Designing a minibinder against a ketosteroid isomerase homolog

The target was a bacterial homolog of ketosteroid isomerase, and the site was a mostly helical patch bordered by loops.

Target sequence: MPVLEPGVVRAFAAEWIEAWNAHDIEHILGHYTEDVEFSSPFVASIAGEPSGVLKGKAALRAYWTKALAMLPDLRFELIDVLSGAGFVTLYYRGHRGTVAETFSLDASRKVRFATSCYSVERRGQPPCA

Starting binder, 89 residues: VSEREKRRVAREFVREMERIAREGEGRPLEEVGREAQRYARRFFRELRRRYNSEDLFDMKLLMAEGLYASPAKPYVDVIMSPETLREDR

Here is the predicted structure of the unmutated complex.
Amino acid sequence: MPVLEPGVVRAFAAEWIEAWNAHDIEHILGHYTEDVEFSSPFVASIAGEPSGVLKGKAALRAYWTKALAMLPDLRFELIDVLSGAGFVTLYYRGHRGTVAETFSLDASRKVRFATSCYSVERRGQPPCA
Amino acid sequence: VSEREKRRVAREFVREMERIAREGEGRPLEEVGREAQRYARRFFRELRRRYNSEDLFDMKLLMAEGLYASPAKPYVDVIMSPETLREDR
């Protein structure tokens, strides 16, 4: 998998953050393929999917519609953009701390795979019991 | 807000949903679901007055987990629907 040009990676990151901060689900989904695979530790709870994995735009649309309804003031702040061999990681400040979200892009620069990883430490809160 | 308090609030919510589901046995699913949704909207509205959005999000996650593991599971889609979740606005 080729390393993407830094300008392409920065544009992707900026547009992705902008779509999320507009709470524009259709704009967000426009970055993804129809057969996207997505995982997050919140998928089991919000979507009732114990695997933590969603497949396809329809599942992702339903999941994010719920998530934004739970977080009406959600705003992401981009901290850094990391590039790998065929992968891009956005490091950003989310609703409760930092998030590293890693994307695999297809030949058309659409997200085929993504996973959200959250800080294990929560500022101002006790550790999970 | 402590994890203990978040779990307590979530357990209270799940117990109420279980009661609604149990007392609704034999009634049309849609009727019982609307009753559960009305209760959830009131519950979320009260919580919004007391808790910030981060804590409320954590509580709703715990509530969803509890509902999926309970007799109230048939109603989870309406209880945790976007309409219900948004009503705390």
């Amino acid at each position: 998998m080729p390393v993407l040009e830094p300008g392409v990676v920065r544009a992707f990151a900026a547009e992705w953050i902008e779509a999320w901060n507009a709470h524009d689900i259709e704009h967000i989904l426009g970055h993804y393929t129809e057969d996207v695979e997505f995982s997050s530790p919140f998928v089991a709870s919000i979507a009732g999917e114990p695997s933590g994995v969603l497949k396809g735009k329809a599942a992702l649309r339903a999941y994010w519609t719920k998530a934004l309804a739970m977080l009406p003031d959600l705003r992401f702040e981009l901290i850094d953009v990391l590039s790998g061999a065929g992968f891009v990681t956005l490091y950003y400040r989310g609703h409760r701390g930092t998030v590293a979200e890693t994307f695999s892009l297809d030949a058309s620069r659409k997200v085929r795979f993504a996973t959200s990883c959250y800080s294990v430490e929560r500022r101002g809160q006790p550790p999970c019991a | 807000v402590s994890e203990r308090e978040k779990r307590r609030v979530a357990r209270e919510f799940v117990r109420e949903m279980e009661r609604i589901a149990r007392e609704g046995e034999g009634r049309p699913l849609e009727e019982v679901g609307r009753e559960a949704q009305r209760y959830a909207r009131r519950f979320f509205r009260e919580l919004r007055r007391r808790y910030n959005s981060e804590d409320l999000f954590d509580m709703k996650l715990l509530m969803a987990e509890g509902l999926y593991a309970s007799p109230a599971k048939p109603y989870v889609d309406v209880i945790m629907s976007p309409e219900t979740l948004r009503e705390d606005r």

The site's hydrophobic center comprised target Phe42, Ile46, Met70 and Leu71, with Ser45, Lys66, His95 and Arg96 around it. The binder's third helix lay across this patch, and a later loop reached target Ala69. All structures and binding effects here were computed, so they are presumably fair estimates but not measurements. Each step altered the template, meaning the best design so far.

Step 1. Lys60 to Leu and Ala64 to Leu were evaluated together, giving a predicted tighter binder than the template. In the third helix, Leu60 kept the lysine's contact with target Met70. Ala64 had only grazed target Ser45, whereas Leu64 reached Ile46 and Met70, plausibly covering more hydrophobic surface. The pose shifted, and binder Tyr68 gained a hydrogen bond to the target's Ile46 backbone. Both substitutions were carried forward.

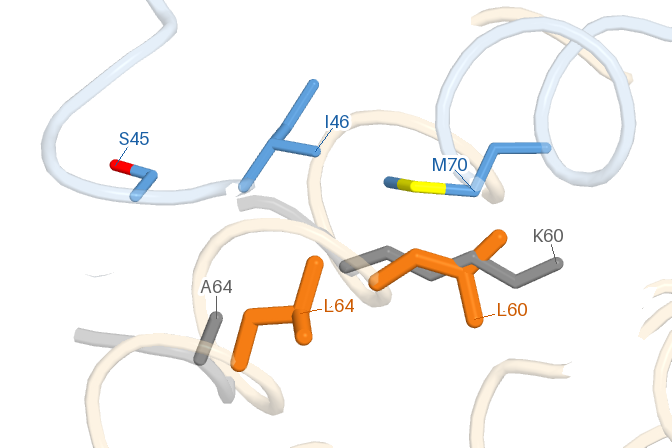
Lys60 to Leu and Ala64 to Leu near target Ser45, Ile46 and Met70, with old side chains gray, new ones orange and target residues blue. Only one of the repeated predictions is pictured each time, with dashes for its possible hydrogen bonds; the discussion ignores those that don't recur across predictions.

Step 2. Asp58 to Leu with Tyr68 to Lys appeared highly detrimental to predicted binding. Asp58 had formed a salt bridge with target Arg96, while Tyr68, further along the same helix, had rested against target Ile46, Ala47 and Gly48. The variant could not be placed reliably, perhaps because it lacked the charge pair, the aromatic ring or both. The template stayed.

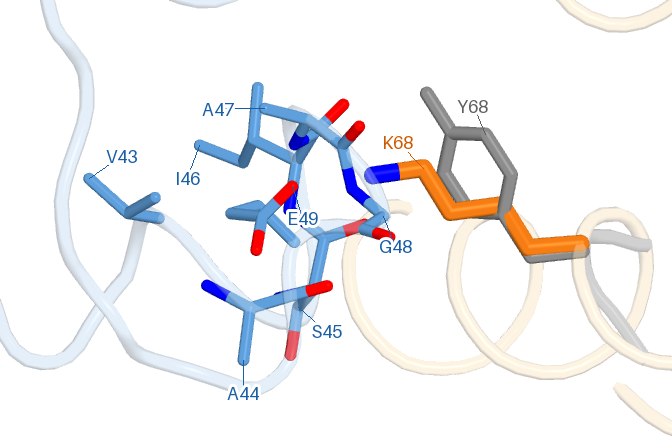
Tyr68 to Lys near target Ile46, Ala47 and Gly48, with the variant laid onto the earlier pose.

Step 3. Following Val1 to Gln and Leu61 to Arg, the binder was predicted to bind more weakly. Neither residue at position 1 touched the target consistently. Leu61 had sat against target Phe42, Ile46 and Met70; arginine lost Met70 and brought a positive charge near target Arg96. That repulsion seemed the likelier cause, and the pair was dropped.

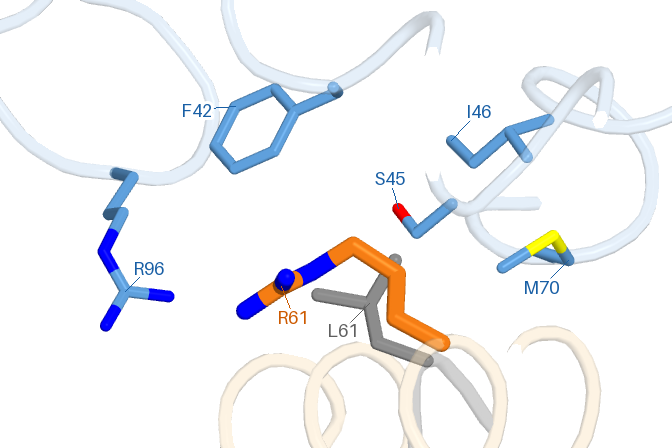
Leu61 to Arg among target Phe42, Ile46, Met70 and Arg96.

Step 4. Leu61 to His and Glu65 to Met came next, yielding a much looser binder in the prediction. Histidine kept target Phe42 and hydrogen-bonded to Ser45 but left Ile46 and Met70. Met65 still touched target Ser45, without the glutamate's hydrogen bond, and binder Tyr68 lost its hold on target Ile46. The new polar contact apparently could not repay these losses, and neither substitution was kept.

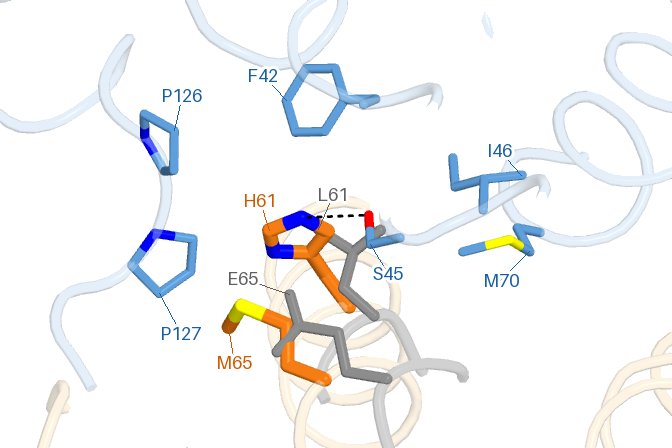
Leu61 to His and Glu65 to Met near target Phe42, Ser45, Ile46 and Met70.

Step 5. Glu54 to Tyr with Asp58 to Trp appeared very harmful to modelled binding. Tyr54, like the glutamate, only brushed target His95 and Arg96. Trp58 lay against target Phe42 and Arg96 but could not form the aspartate's salt bridge. This suggested that charge suited this edge better than bulk, and the template stood.

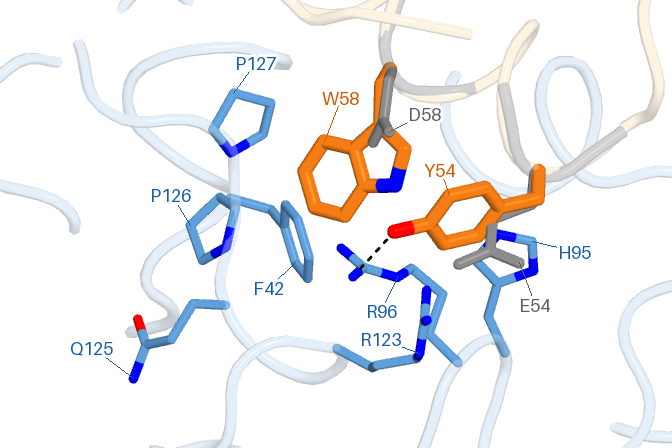
Glu54 to Tyr and Asp58 to Trp near target Phe42, His95 and Arg96.

Step 6. After Lys6 to Gln and Glu65 to Leu, the binder was expected to bind far more weakly. Lys6, in the first helix, had made no lasting target contact, whereas Glu65 had hydrogen-bonded to target Ser45. No dependable pose emerged. As in step 4, a nonpolar residue may have been a poor neighbor for the serine hydroxyl. The pair was discarded.

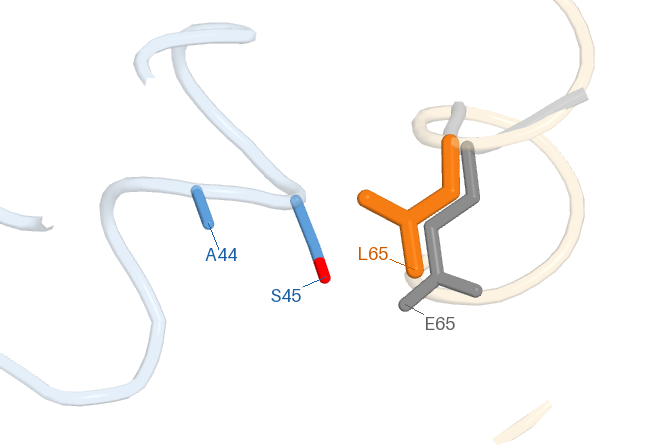
Glu65 to Leu beside target Ala44 and Ser45, with the variant laid onto the earlier pose.

Step 7. Phe57 to Trp and Leu64 to Ala were evaluated, and the computed result was a much looser binder. Phe57 had nestled among target Phe42, Ile46, Met70, Leu71, His95 and Arg96. Tryptophan reached Ala67 and hydrogen-bonded to His95 but gave up Met70 and Arg96, while Ala64 withdrew from Ile46 and Met70. The pose shifted, and either the larger ring or the missing leucine could have been responsible. Neither substitution was retained.

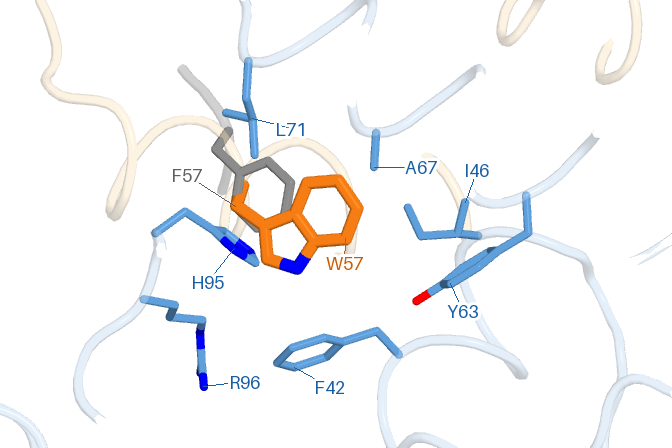
Phe57 to Trp among target Phe42, Ile46, Ala67, Leu71 and His95.

Step 8. Phe57 to Asn with Leu85 to Phe appeared strongly detrimental in the prediction. The small, polar asparagine only skimmed target Met70, Leu71 and Arg96. In the binder's loop, Phe85 met target Ala69 and Met70 just as leucine had. Vacating the hydrophobic center probably explained the decline, and the template was unchanged.

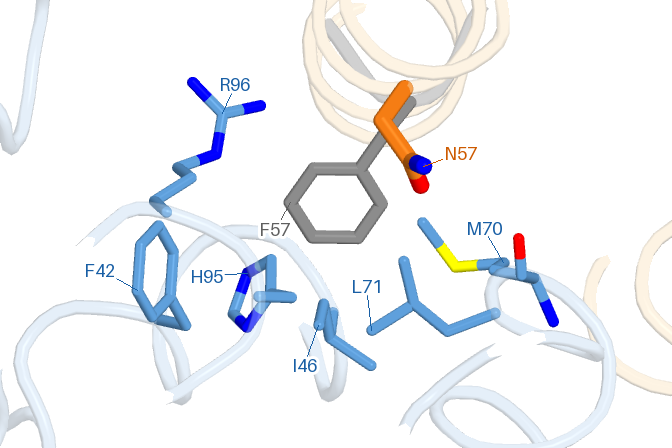
Phe57 to Asn near target Phe42, Ile46, Met70 and Leu71.

Step 9. Following Phe57 to Glu and Leu60 to Lys, predicted binding was much weaker. Glu57 touched target Leu71 and hydrogen-bonded to His95, but lost Phe42, Ile46 and Met70 and approached the like-charged Asp73. Lys60 kept the contact with target Met70. An acid in place of the central ring was the likelier problem, and both substitutions were dropped.

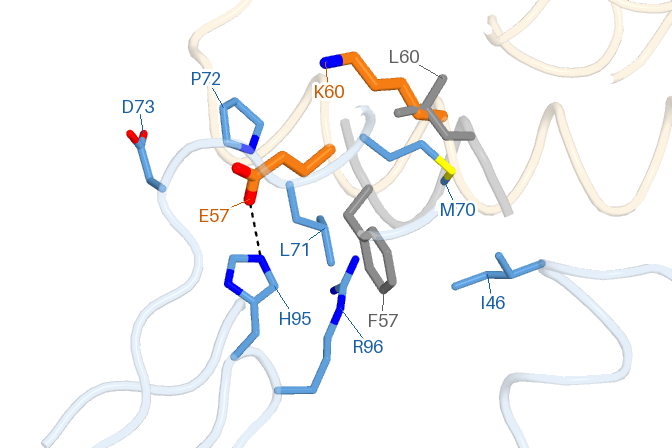
Phe57 to Glu and Leu60 to Lys near target Met70, Leu71, Asp73 and His95.

Step 10. Glu3 to Asp and Phe57 to Asp were tried, producing a far looser binder as modelled. Glu3, in the first helix, had hardly touched target Gly124. The variant had no reliable pose, plausibly because a short, charged side chain could not cover the hydrophobic surface beneath Phe57. The template remained.

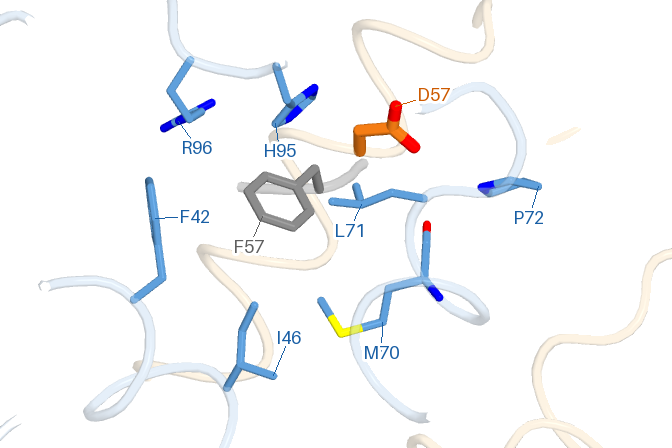
Phe57 to Asp near target Phe42, Ile46, Met70 and Leu71.

Step 11. Glu54 to Gln with Leu61 to Trp appeared severely detrimental to computed binding. Glu54 had been peripheral, while Leu61 had fitted against target Phe42, Ile46 and Met70. Tryptophan may have been too bulky there, though without a trustworthy pose this remained a guess. The pair was not kept.

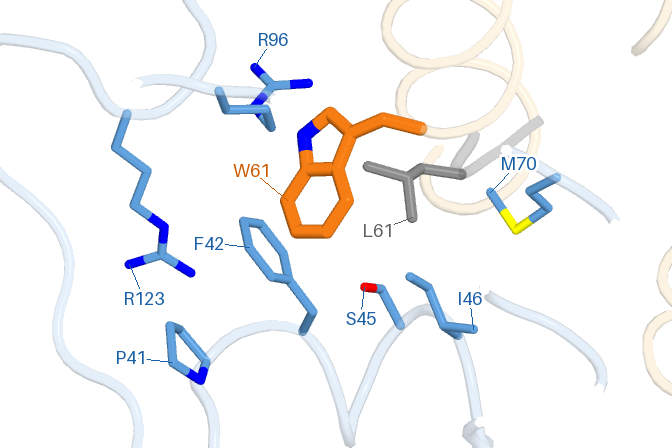
Leu61 to Trp near target Phe42, Ser45, Ile46 and Met70.

Step 12. After Leu56 to Arg and Leu85 to Phe, the binder was predicted to bind more strongly. Neither residue at position 56 made steady target contact. Phe85 kept the leucine's partners, target Ala69 and Met70, while binder Met80, in the fourth helix, newly settled against target Lys66 and Met70. The ring may have helped seat this region, although its effect was not isolated. Both substitutions entered the template.

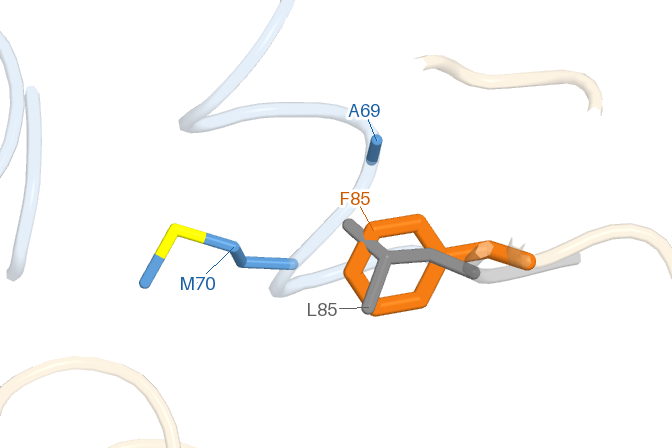
Leu85 to Phe beside target Ala69 and Met70.

Step 13. Asp58 to Glu and Phe85 to Met were evaluated, giving a predicted looser binder. Glu58 preserved the salt bridge with target Arg96, and Met85 still touched target Ala69 and Met70. Elsewhere, binder Glu65 lost its hydrogen bond to target Ser45. The contacts at the substituted positions did not explain the decline, and the template stayed.

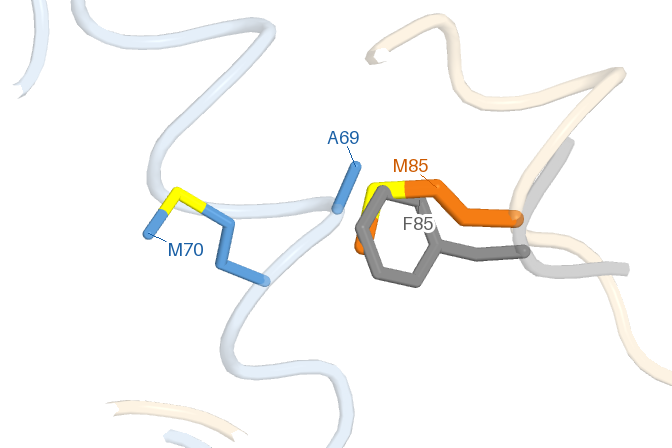
Phe85 to Met beside target Ala69 and Met70.

Step 14. Leu64 to Glu with Val76 to Pro appeared very damaging to predicted binding, and the variant could not be confidently positioned. Leu64 had covered target Ile46 and Met70, an unwelcoming surface for a charge. Val76 had only grazed target Lys66, but proline could have disrupted the binder's fourth helix. Either might have sufficed, and neither was kept.

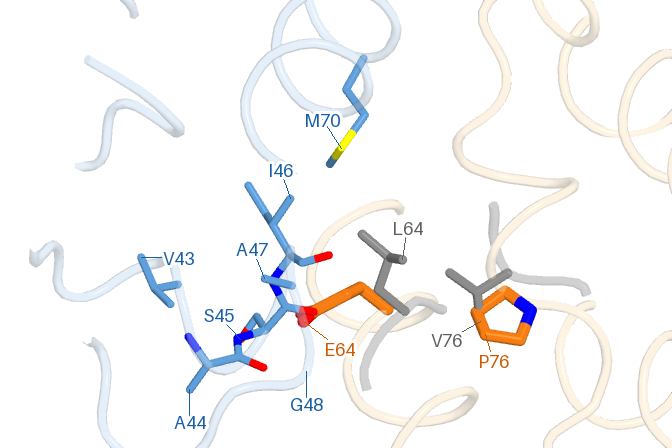
Leu64 to Glu and Val76 to Pro, with target Ser45, Ile46 and Met70 drawn and the variant laid onto the earlier pose.

Step 15. Following Glu54 to Gln and Phe57 to Ile, modelled binding was weaker. In this template, Glu54 lay against target Arg96, and Phe57 against Met70 and Leu71. Glutamine made only glancing contact, isoleucine kept just Leu71, and binder Glu65 left target Ser45. Isoleucine, though hydrophobic, perhaps lacked the ring's reach. The pair was set aside.

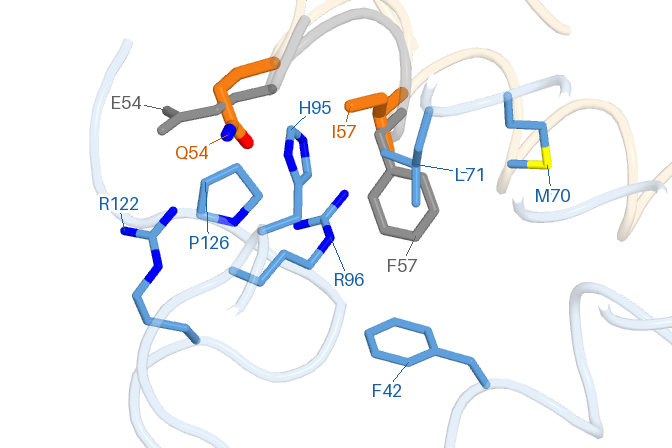
Glu54 to Gln and Phe57 to Ile near target Met70, Leu71, His95 and Arg96.

Step 16. Asp77 to Glu and Met80 to Phe, both in the fourth helix, were evaluated and gave a predicted tighter binder. Glu77 kept the salt bridge with target Lys66, and Phe80 kept the methionine's contacts with Lys66 and Met70. The unchanged partners offered no explanation, though a longer acid or a more rigid ring might have fitted better. Both substitutions were carried forward.

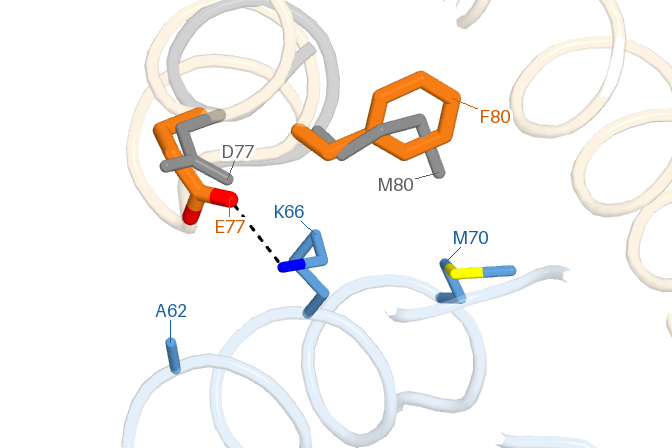
Asp77 to Glu and Met80 to Phe near target Ala62, Lys66 and Met70.

The best design overall combined the substitutions of steps 1, 12 and 16. It was predicted to bind far better than the starting binder, with a confidently modelled interface.

Final sequence: VSEREKRRVAREFVREMERIAREGEGRPLEEVGREAQRYARRFFRELRRRYNSEDRFDMLLLMLEGLYASPAKPYVEVIFSPETFREDR

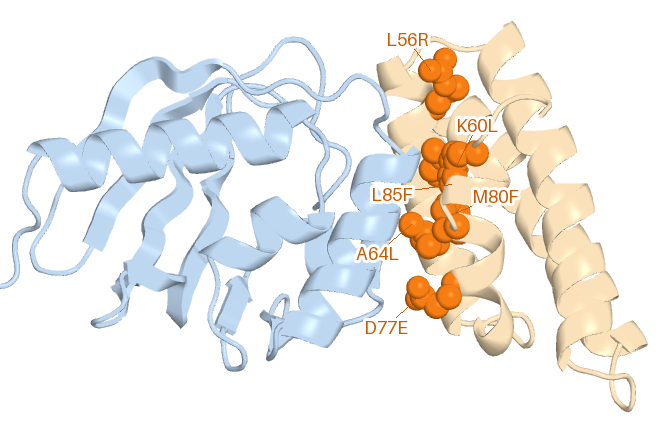
The final complex, with the target pale blue, the binder pale orange and side chains that differ from the start as orange spheres.

Because substitutions came in pairs, preferences at single positions remained inferences. The predictions favored a hydrophobic binder face, with Phe57, Leu61 and Leu64 covering the patch formed by target Phe42, Ile46, Met70 and Leu71. They also favored surrounding target Met70 with binder Leu60, Phe80 and Phe85. At the rim, the preferred design paired acids with the target's basic residues: Asp58 with Arg96, Glu77 with Lys66 and, in the final model, Glu54 with Arg122. Binder Glu65 lay against target Ser45, and Tyr68 hydrogen-bonded to the target's Ile46 backbone.

The predictions argued against polar or charged residues at binder positions 57, 61 and 64, tryptophan at 57 or 61, nonpolar residues at 58 or 65, and probably lysine at 68 and proline in the fourth helix. Overall, they favored well-sized hydrophobic side chains at the center and complementary polar ones around the edge.